Substitutions in an antibody Fv against an actinomycete protein

The binder covered a mostly helical surface of its target, a segment of an amino acid adenylation domain-containing protein from Actinomycetes. That surface offered acidic loop residues, a stretch rich in alanine and glycine, and a hydrophobic patch of phenylalanine and leucine. Every structure and binding effect described here was computed rather than measured.

Target sequence: MTPVEERIAALWREVLGPDLASGTVIGVEDDFFTLGGTSMQAMALVQRLREEFGVAVGLSALLADATPGGIGAAVTAAGGALRS

Starting Fv: VH: EVQLLESGGGLVQPGGSLRLSCAASGFTFSDVRMSWVRQAPGKGLEWVSSIRWSGGNIYYADSVKGRFTISRDNSKNTLYLQMNSLRAEDTAVYYCARLYPSYSDDELSDIVWGQGTTVTVSS VL: QAVLTQPASLSASPGASASLTCTLRSGIGVAINLIYWYQQKPGSPPQYLLRYVSDILKQQGSGVPSRFSGSKDASANAGILLISGLQSEDEADYYCMIKHDRGKVFGGGTKLTVL

Folding the sequences together gives this model.
């Protein structure tokens, strides 16, 4: 995974919270909804992506490809970058 | 306009090989995942394989694993399916598909299917 | 056991509604899956209709009439494609799809007859 994708996977874990089994490794192709993400958690994730990367990646990106790889591509296309 | 055009289908004997191509236009091909989906005569849809935009993260249906190879050439906007050790049950129309919208295009594109290319595996 | 199960056929009258079900295998929860729906007419490739997670997280395909909508029946563990105000042109095969095991799985399809 790229550093952007790794940060996005960390956001997956933070948003899913205690519902995600301890020690779960989130890969580049692990789908947010298949991991148990709800629509409300998806809205929270969108807010976190805006805060972390400074770009307006919305719910449509999650409908398109709800994986760290897919969201990473959307963030990069929107001009977002890792914050140090 | 978004277009996917498959080619390379034909009649082949069991055990033979065939290479399918899919020419893509109207979107940024290198930004999207691509898939092959097939449909046997009178039957339903069966996902065959998918590939990430970088050429990595390749997945296959169990029915074709080890016999089929998906690949892409982003410089030619072309998706490929190399089919080896063909069997009668591989007889189908093969569709090239973008099953994920491209988020990075100037307009958000819908899921798109090609017109299909027919593969017939028969003695 | 099939990952997705759809009834093979369904008939309904013009102007009525049809409710097409896509039942997920036990152990795969409908609530956490994004359900895709496709329409296919004879001799044509499939066409995307819509995808649905919930009423706040869904997308209608471009040019798809609003009489097509998605929902879920949690008690039946099923996705639902509702077609209201049926027209003769809605006579087609309908497929559901989900992501499963790093791949994609289609249901067996439902042939909708409008008579």
């Amino acid at each position: 995974m790229t550093p952007v994708e790794e940060r996005i996977a960390a956001l997956w874990r933070e948003v899913l919270g205690p519902d995600l089994a301890s020690g779960t490794v989130i890969g580049v192709e692990d789908d947010f909804f298949t991991l148990g993400g709800t629509s409300m958690q998806a809205m929270a994730l969108v807010q976190r992506l805006r805060e972390e990367f400074g770009v307006a990646v919305g719910l449509s990106a999650l409908l398109a490809d709800a994986t760290p790889g897919g969201i990473g591509a959307a963030v990069t296309a929107a001009g977002g970058a890792l914050r140090s | 306009e978004v277009q996917l055009l498959e080619s390379g289908g034909g009649l082949v004997q069991p055990g033979g090989s065939l290479r399918l191509s899919c020419a893509a236009s109207g979107f940024t091909f290198s930004d999207v995942r691509m898939s092959w989906v097939r449909q046997a005569p009178g039957k339903g849809l069966e996902w065959v394989s998918s590939i990430r935009w970088s050429g990595g993260n390749i997945y296959y249906a169990d029915s074709v694993k080890g016999r089929f190879t998906i690949s892409r050439d982003n410089s030619k906007n072309t998706l490929y399916l190399q089919m080896n050790s063909l069997r009668a049950e591989d007889t189908a129309v093969y569709y090239c598909a973008r099953l994920y919208p491209s988020y990075s295009d100037d307009e958000l594109s819908d899921i798109v299917w090609g017109q299909g290319t027919t593969v017939t595996v028969s003695s | 056991q099939a990952v997705l199960t759809q009834p093979a056929s369904l008939s309904a009258s013009p102007g009525a509604s049809a409710s097409l079900t896509c039942t997920l295998r036990s152990g795969i929860g409908v609530a956490i899956n994004l359900i895709y729906w496709y329409q296919q007419k004879p001799g044509s490739p499939p066409q995307y209709l819509l995808r649905y997670v919930s009423d706040i997280l869904k997308q209608q395909g471009s040019g798809v009439p609003s009489r097509f909508s998605g929902s879920k029946d949690a008690s039946a563990n099923a996705g639902i494609l509702l077609i209201s105000g049926l027209q003769s042109e809605d006579e087609a095969d309908y497929y559901c799809m989900i992501k499963h095991d790093r791949g994609k799985v289609f249901g067996g399809g439902t042939k909708l007859t409008v008579l």

Binder residues are marked HC (heavy chain) or LC (light chain), unmarked residues belong to the target, and numbering is sequential along each chain. Each trial was compared with the parent sequence, meaning the best design up to that point.

In the first trial, swapping in HC Asn57→Ser/LC Ile32→Ser was predicted to make a far stronger binder. In CDR-H2, the asparagine had simply rested against Glu29, whereas serine also hydrogen-bonded to it. In CDR-L1, the new serine kept isoleucine's contact with Gly36 and added a hydrogen bond to the Phe33 backbone. Small hydroxyl groups seemed to suit these polar partners, although this trial could not divide the credit. Both substitutions were carried forward.

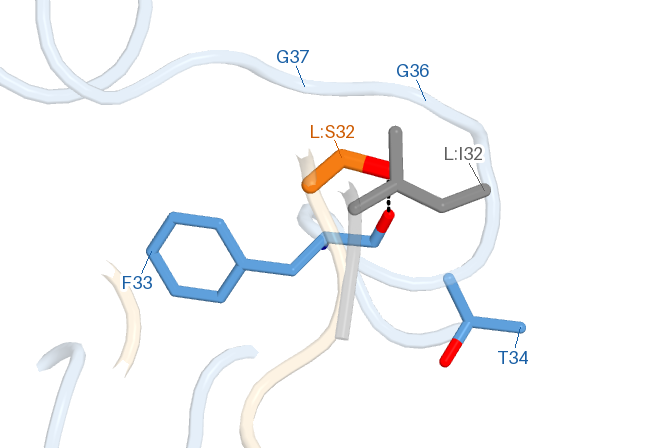
LC Ile32→Ser is shown near Phe33, Thr34, Gly36 and Gly37, with the old side chain gray, the new one orange and target residues blue. The close-ups each come from a single predicted structure, whose polar contacts are dashed; the text follows the consensus of the predictions, so the two can differ.

The binder was next altered by HC Arg52→Asn/HC Trp53→Gln, and its predicted grip loosened greatly. The arginine had formed a salt bridge with Glu5, and the tryptophan had lain against Gly69 and Ala73. The variant could not be placed reliably on the target. Losing a positive charge, a broad ring suited to covering small residues, or both probably accounted for this, and the pair was dropped.

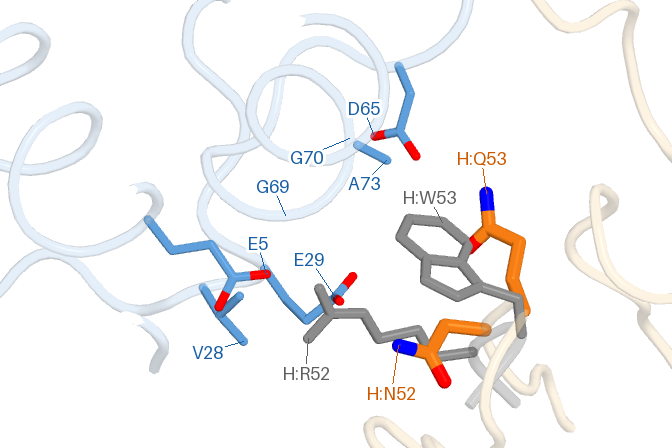
HC Arg52→Asn/HC Trp53→Gln is laid onto the parent's pose near Glu5, Glu29, Gly69 and Ala73.

Variant HC Ser57→Lys showed a loss of predicted affinity and was set aside. Lysine lay against Val28 and Glu29, and LC Leu34 gained contact with Leu63, but serine's hydrogen bond to Glu29 disappeared. No salt bridge replaced it, a reminder that putting a positive side chain near a carboxylate does not ensure that they pair.

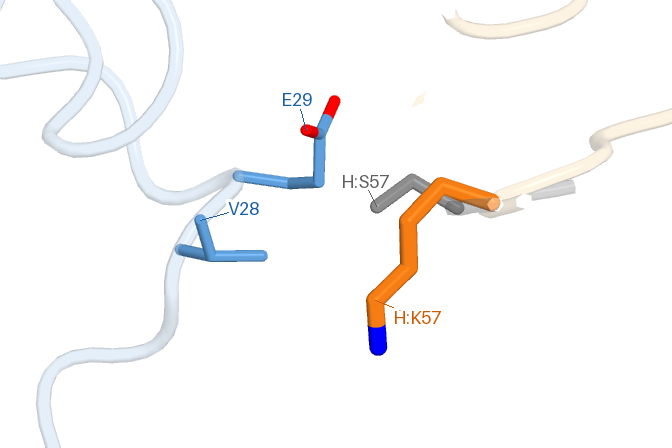
HC Ser57→Lys is shown beside Val28 and Glu29.

The HC Arg33→Trp/HC Arg52→Ser variant was predicted to lose much of its affinity and was discarded. From CDR-H1, HC Arg33 had made salt bridges with Glu29 and Asp65 and a hydrogen bond to Thr67, while HC Arg52 had paired with Glu5. No dependable model of the new complex emerged. Neither replacement was charged, which plausibly left these acidic residues without partners.

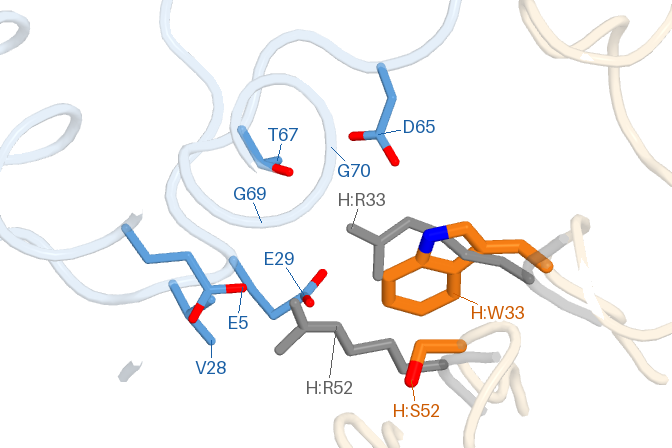
HC Arg33→Trp/HC Arg52→Ser is laid onto the parent's pose near Glu5, Glu29, Asp65 and Thr67.

Introducing HC Arg52→Tyr/LC Tyr36→Arg was predicted to leave a far weaker binder, so the parent sequence stood. The new tyrosine hydrogen-bonded to Glu5 and met Gly69, but a neutral hydroxyl may have been a poor substitute for a salt bridge. LC Tyr36 had only grazed Leu63, and arginine there merely brushed Leu63 and Ala64, bringing a charge near nonpolar side chains. Either change could have been costly.

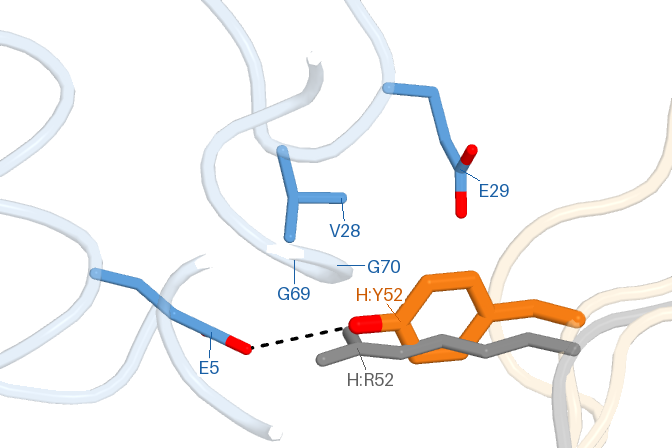
HC Arg52→Tyr is shown with Glu5, Glu29 and Gly69.

When the binder was altered by HC Ser54→Asp, its predicted grip tightened. Neither residue made steady contact with the target, so direct contacts did not explain the gain. The neighbouring HC Trp53 now reached Gly70 and LC Leu34 met Leu63, while LC Lys99 lost its packing against Asp31. Aspartate may have acted by adjusting the shape of CDR-H2, and it joined the parent sequence.

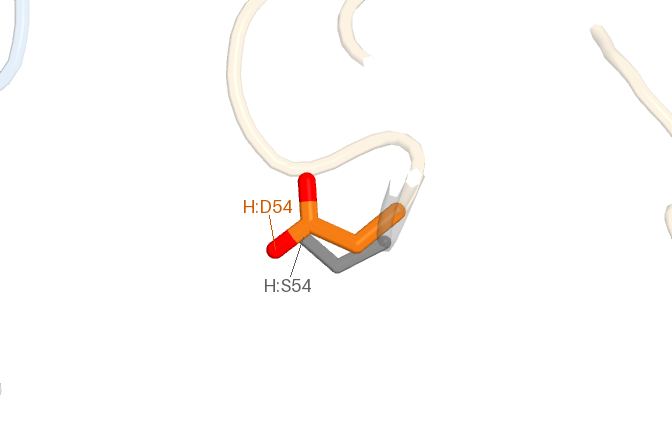
HC Ser54→Asp is shown with no target residue close enough to be drawn.

Variant LC Ser32→Ile gave lower predicted affinity. Restoring the starting residue removed the hydrogen bond to the Phe33 backbone and left only glancing contacts with Phe33, Thr34 and Gly36. This isolated one half of the first trial and indicated that the serine helped in its own right, probably through its hydroxyl. Serine was kept.

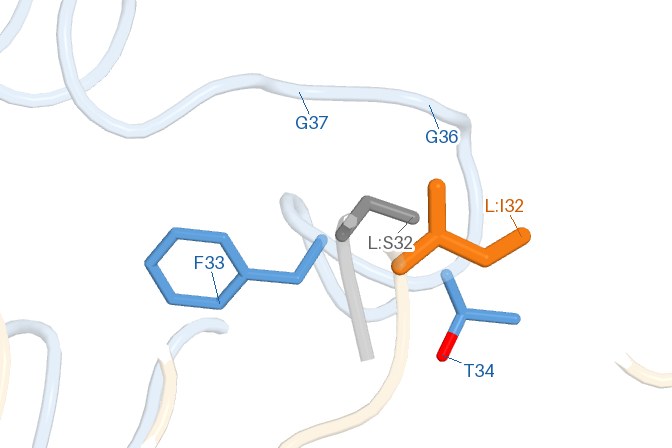
LC Ser32→Ile is shown beside Phe33, Thr34, Gly36 and Gly37.

The LC Leu34→Phe variant was expected to lose a great deal of affinity and was not retained. Leucine in CDR-L1 had rested on Leu63, and phenylalanine touched both Leu63 and Phe33. Elsewhere, HC Trp53 met Asp65, and LC Arg51 gained packing and a backbone hydrogen bond at Ala64. These added contacts did not explain the loss, though the larger, rigid ring may have strained the fit.

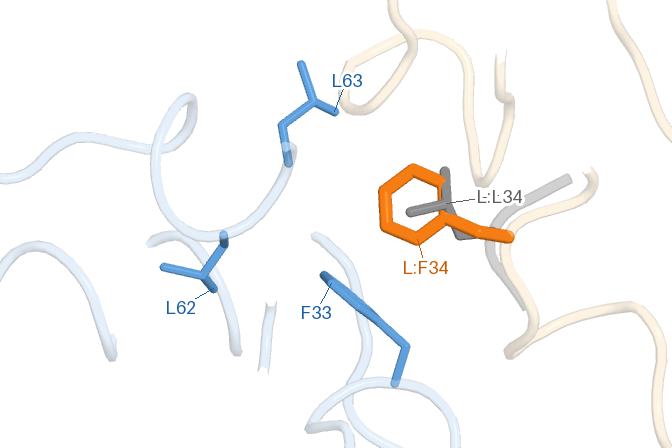
LC Leu34→Phe is shown with Phe33, Leu62 and Leu63.

Swapping in LC Leu57→Phe left a binder predicted to be weaker. This CDR-L2 leucine had nestled among Phe33, Ser39, Leu59 and Leu63. Phenylalanine kept Phe33 and Leu59 but exchanged the others for Ala42 and Leu62. The ring matched the hydrophobic character of the patch yet apparently fitted it less well, and leucine stayed.

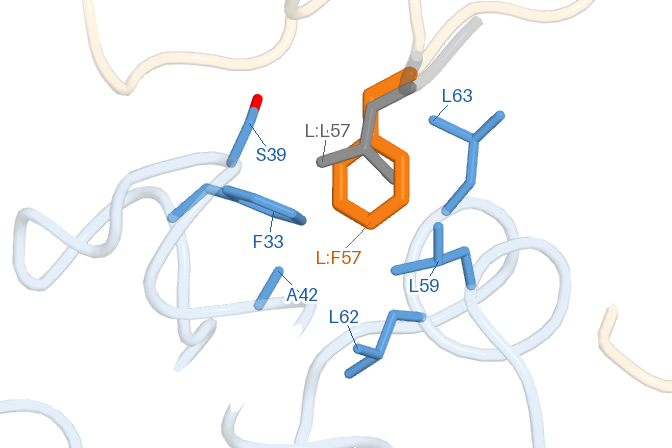
LC Leu57→Phe is shown among Phe33, Ser39, Ala42, Leu59, Leu62 and Leu63.

The binder was then altered by LC Leu57→Ile, which loosened its modelled grip sharply. Isoleucine reached the same target residues as leucine. However, LC Ser32 lost its hydrogen bond to Phe33 and LC Ile56 lost contact with Ser39, while HC Trp53 gained contact with Asp65. Branching closer to the backbone may have shifted the surrounding light-chain loops, again suggesting that shape mattered here. The parent sequence was unchanged.

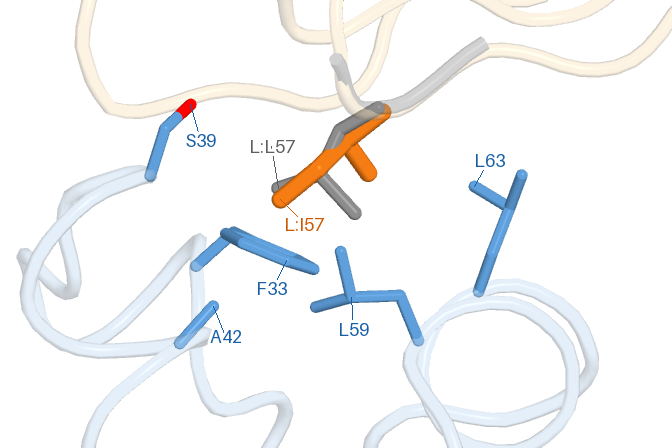
LC Leu57→Ile is shown among Phe33, Ser39, Ala42, Leu59 and Leu63.

Variant HC Tyr59→Arg/HC Ser102→Trp came out about level in predicted affinity and was not adopted. The tyrosine had leaned on Glu29, which arginine hardly reached. In CDR-H3, the serine had only skimmed Ala64, whereas tryptophan spread over Gly70, Ala73, Ala74 and Ala77. HC Trp53 and HC Tyr100 also gained contacts, but HC Tyr103 left Ala74 and LC Leu34 left Leu63. Gains and losses may have cancelled.

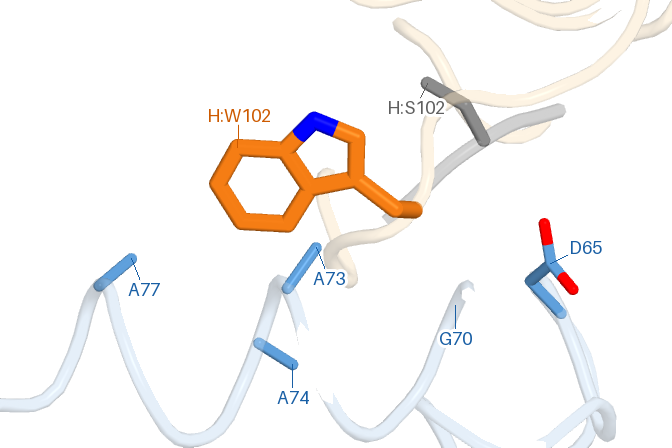
HC Ser102→Trp is shown near Gly70, Ala73, Ala74 and Ala77, with the parent laid onto the variant's pose.

The HC Tyr100→Pro variant was predicted to gain affinity. Tyrosine had made only faint contact with Ala64, and proline settled against it. Nearby, HC Ser102 now touched Gly70 and hydrogen-bonded to the backbones of Gly70 and Ala74, although HC Tyr59 eased away from Glu29 and HC Tyr103 from Ala74. Proline restricts backbone motion and may have held CDR-H3 in a shape suited to these small target residues. This variant became the parent sequence.

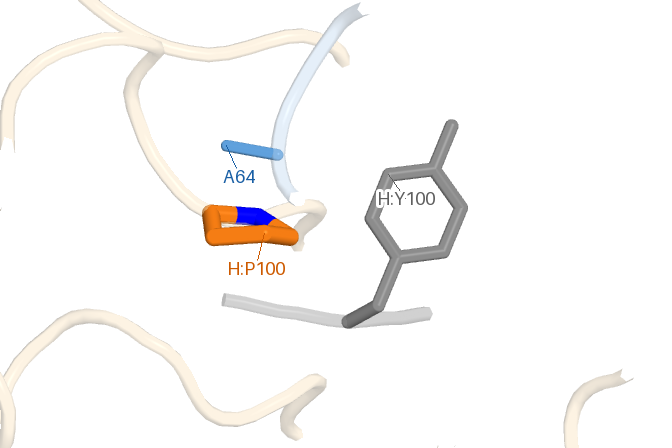
HC Tyr100→Pro is shown beside Ala64, with the earlier binder laid onto the variant's pose.

Introducing HC Ser102→Thr/LC Arg51→Ser was expected to leave a much weaker binder, and the pair was dropped. HC Ser102 had bonded to the backbones of Gly70 and Ala74, and the framework residue LC Arg51 to that of Leu63. The variant's position on the target was too uncertain to assign contacts. Serine was probably too short to reach where arginine had, whereas threonine at least kept a hydroxyl, but neither substitution was tested alone.

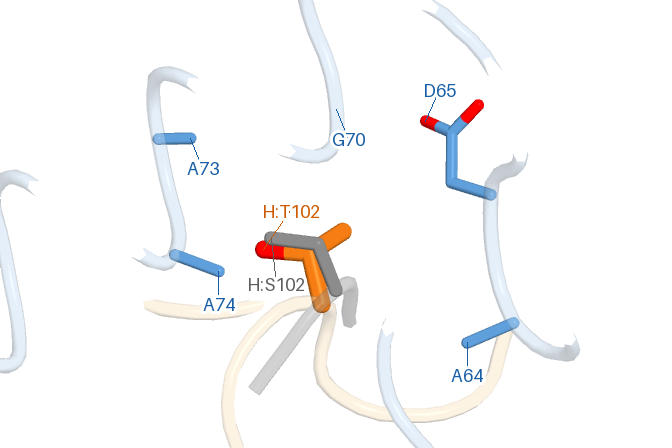
HC Ser102→Thr is shown with Ala64, Asp65, Gly70, Ala73 and Ala74.

With the binder altered by HC Ser102→Phe, its predicted grip stayed much as it was. Phenylalanine gave up serine's hydrogen bonds and lay against Gly70 and Ala73. HC Trp53 picked up Asp65 and HC Ser104 picked up Ser60, while HC Tyr103 lost Ala77. The new packing seemed to compensate for the lost polar contacts without surpassing them, and serine remained.

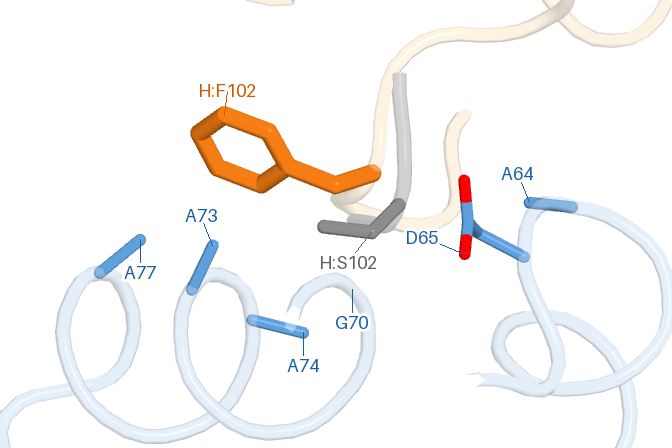
HC Ser102→Phe is shown near Gly70, Ala73, Ala74 and Ala77.

Variant HC Arg52→Gly showed a large loss of predicted affinity and was discarded. In this parent sequence the arginine paired with Glu29 rather than Glu5, and with glycine no trustworthy bound arrangement was found. Unlike earlier trials at this position, this one changed the arginine alone. Glycine may also have loosened the loop, but the loss of positive charge was common to every replacement tried.

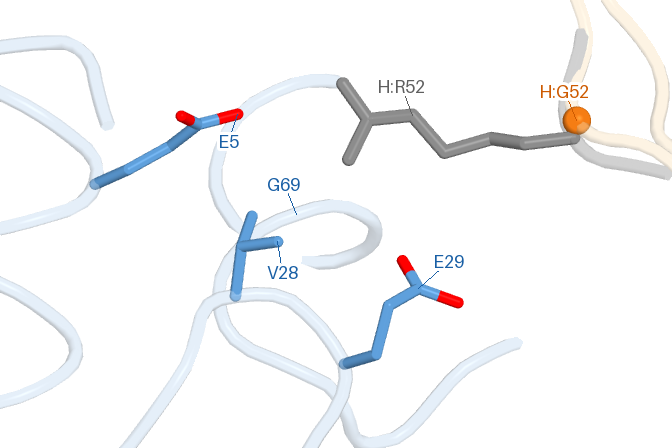
HC Arg52→Gly is laid onto the parent's pose near Glu5, Val28, Glu29 and Gly69.

The LC Lys58→Ile variant was computed to lose affinity heavily, so lysine was kept. This CDR-L2 residue had scarcely touched Leu63, yet the variant could not be positioned with confidence. So slight a contact did not explain the result. A branched hydrophobic residue may have disturbed the loop carrying the adjacent LC Leu57.

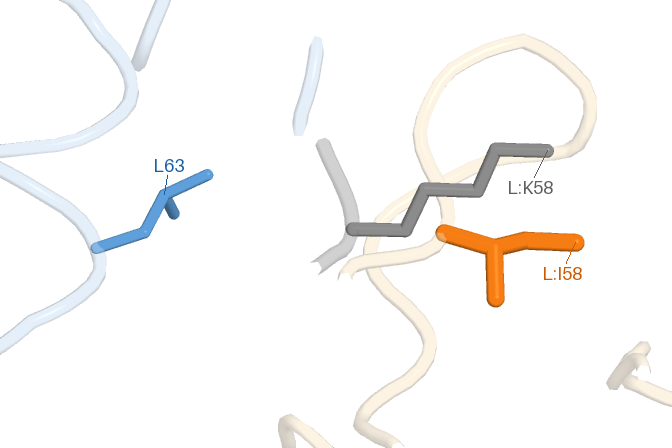
LC Lys58→Ile is shown beside Leu63.

Swapping in HC Ser102→Pro left a binder predicted to be about as good as the parent sequence, which was retained. Proline lacked serine's hydrogen bonds but rested against Gly70 and Ala73, while HC Trp53 met Asp65 and HC Tyr59 returned to Glu29. As with phenylalanine, packing appeared able to stand in for hydrogen bonding here.

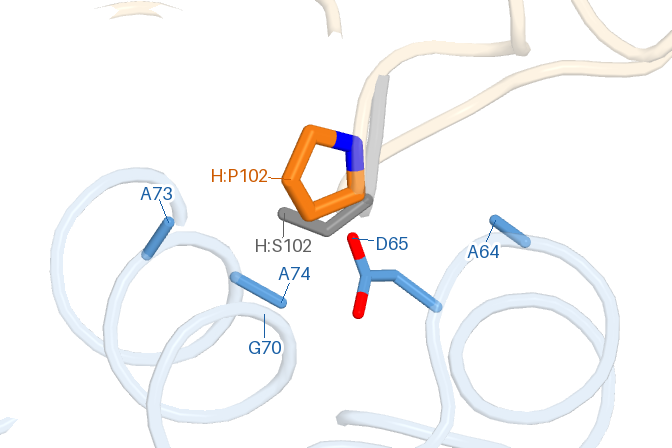
HC Ser102→Pro is shown with Ala64, Asp65, Gly70, Ala73 and Ala74.

The binder was altered by HC Arg33→Leu/HC Tyr59→Phe, and its predicted grip slackened severely. No reliable complex was obtained. Leucine could not reproduce arginine's salt bridges to Glu29 and Asp65 or its hydrogen bond to Thr67, whereas the tyrosine had only brushed Glu29. Losing the arginine was therefore the likelier cause, though it was never changed alone. Neither substitution was kept.

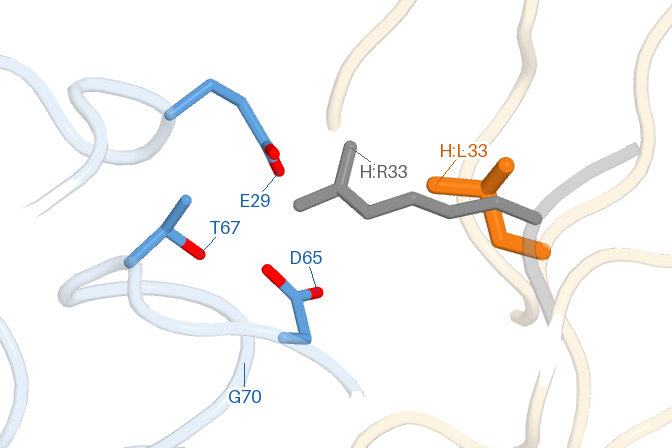
HC Arg33→Leu is shown with Glu29, Asp65, Thr67 and Gly70.

The best design of the series carried HC Ser54→Asp/HC Asn57→Ser/HC Tyr100→Pro/LC Ile32→Ser. Its interface was modelled with confidence, and its predicted binding ranked far above that of the starting Fv.

Final Fv: VH: EVQLLESGGGLVQPGGSLRLSCAASGFTFSDVRMSWVRQAPGKGLEWVSSIRWDGGSIYYADSVKGRFTISRDNSKNTLYLQMNSLRAEDTAVYYCARLPPSYSDDELSDIVWGQGTTVTVSS VL: QAVLTQPASLSASPGASASLTCTLRSGIGVASNLIYWYQQKPGSPPQYLLRYVSDILKQQGSGVPSRFSGSKDASANAGILLISGLQSEDEADYYCMIKHDRGKVFGGGTKLTVL

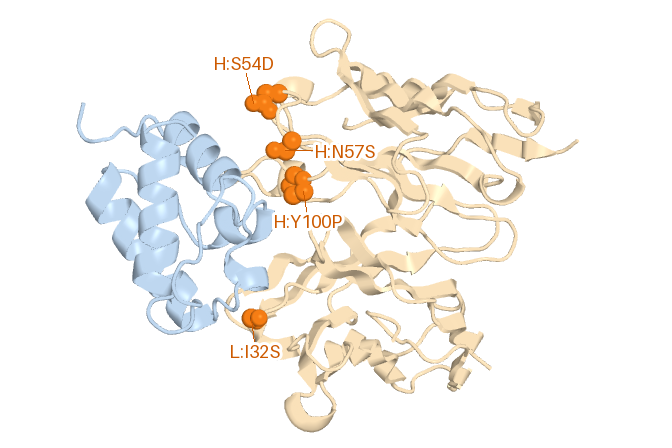
The whole final complex is shown with the target pale blue, the binder pale orange and side chains that differ from the start as orange spheres.

Overall, the predictions favored positive side chains facing the target's acidic loop residues. HC Arg33 paired with Glu29 and Asp65, and HC Arg52 with Glu29, while LC Lys99 and LC Arg102, which were never varied, paired with Asp31 and Asp30 respectively. At the hydrophobic patch around Phe33 and Leu63, they favored LC Leu34 and LC Leu57. The alanine- and glycine-rich stretch accommodated the flat ring of HC Trp53 and the compact HC Pro100, and it accepted serine, phenylalanine or proline about equally at HC position 102. Small polar residues suited LC position 32 and, less certainly, HC position 57, while HC Asp54 helped without steady target contact.

The predictions argued against removing the arginines at HC positions 33 and 52, enlarging either leucine or moving the branch of LC Leu57. They also urged caution in replacing LC Lys58 and possibly LC Arg51. On this surface, matched charge and closely fitting shape appeared to count for more than added contact.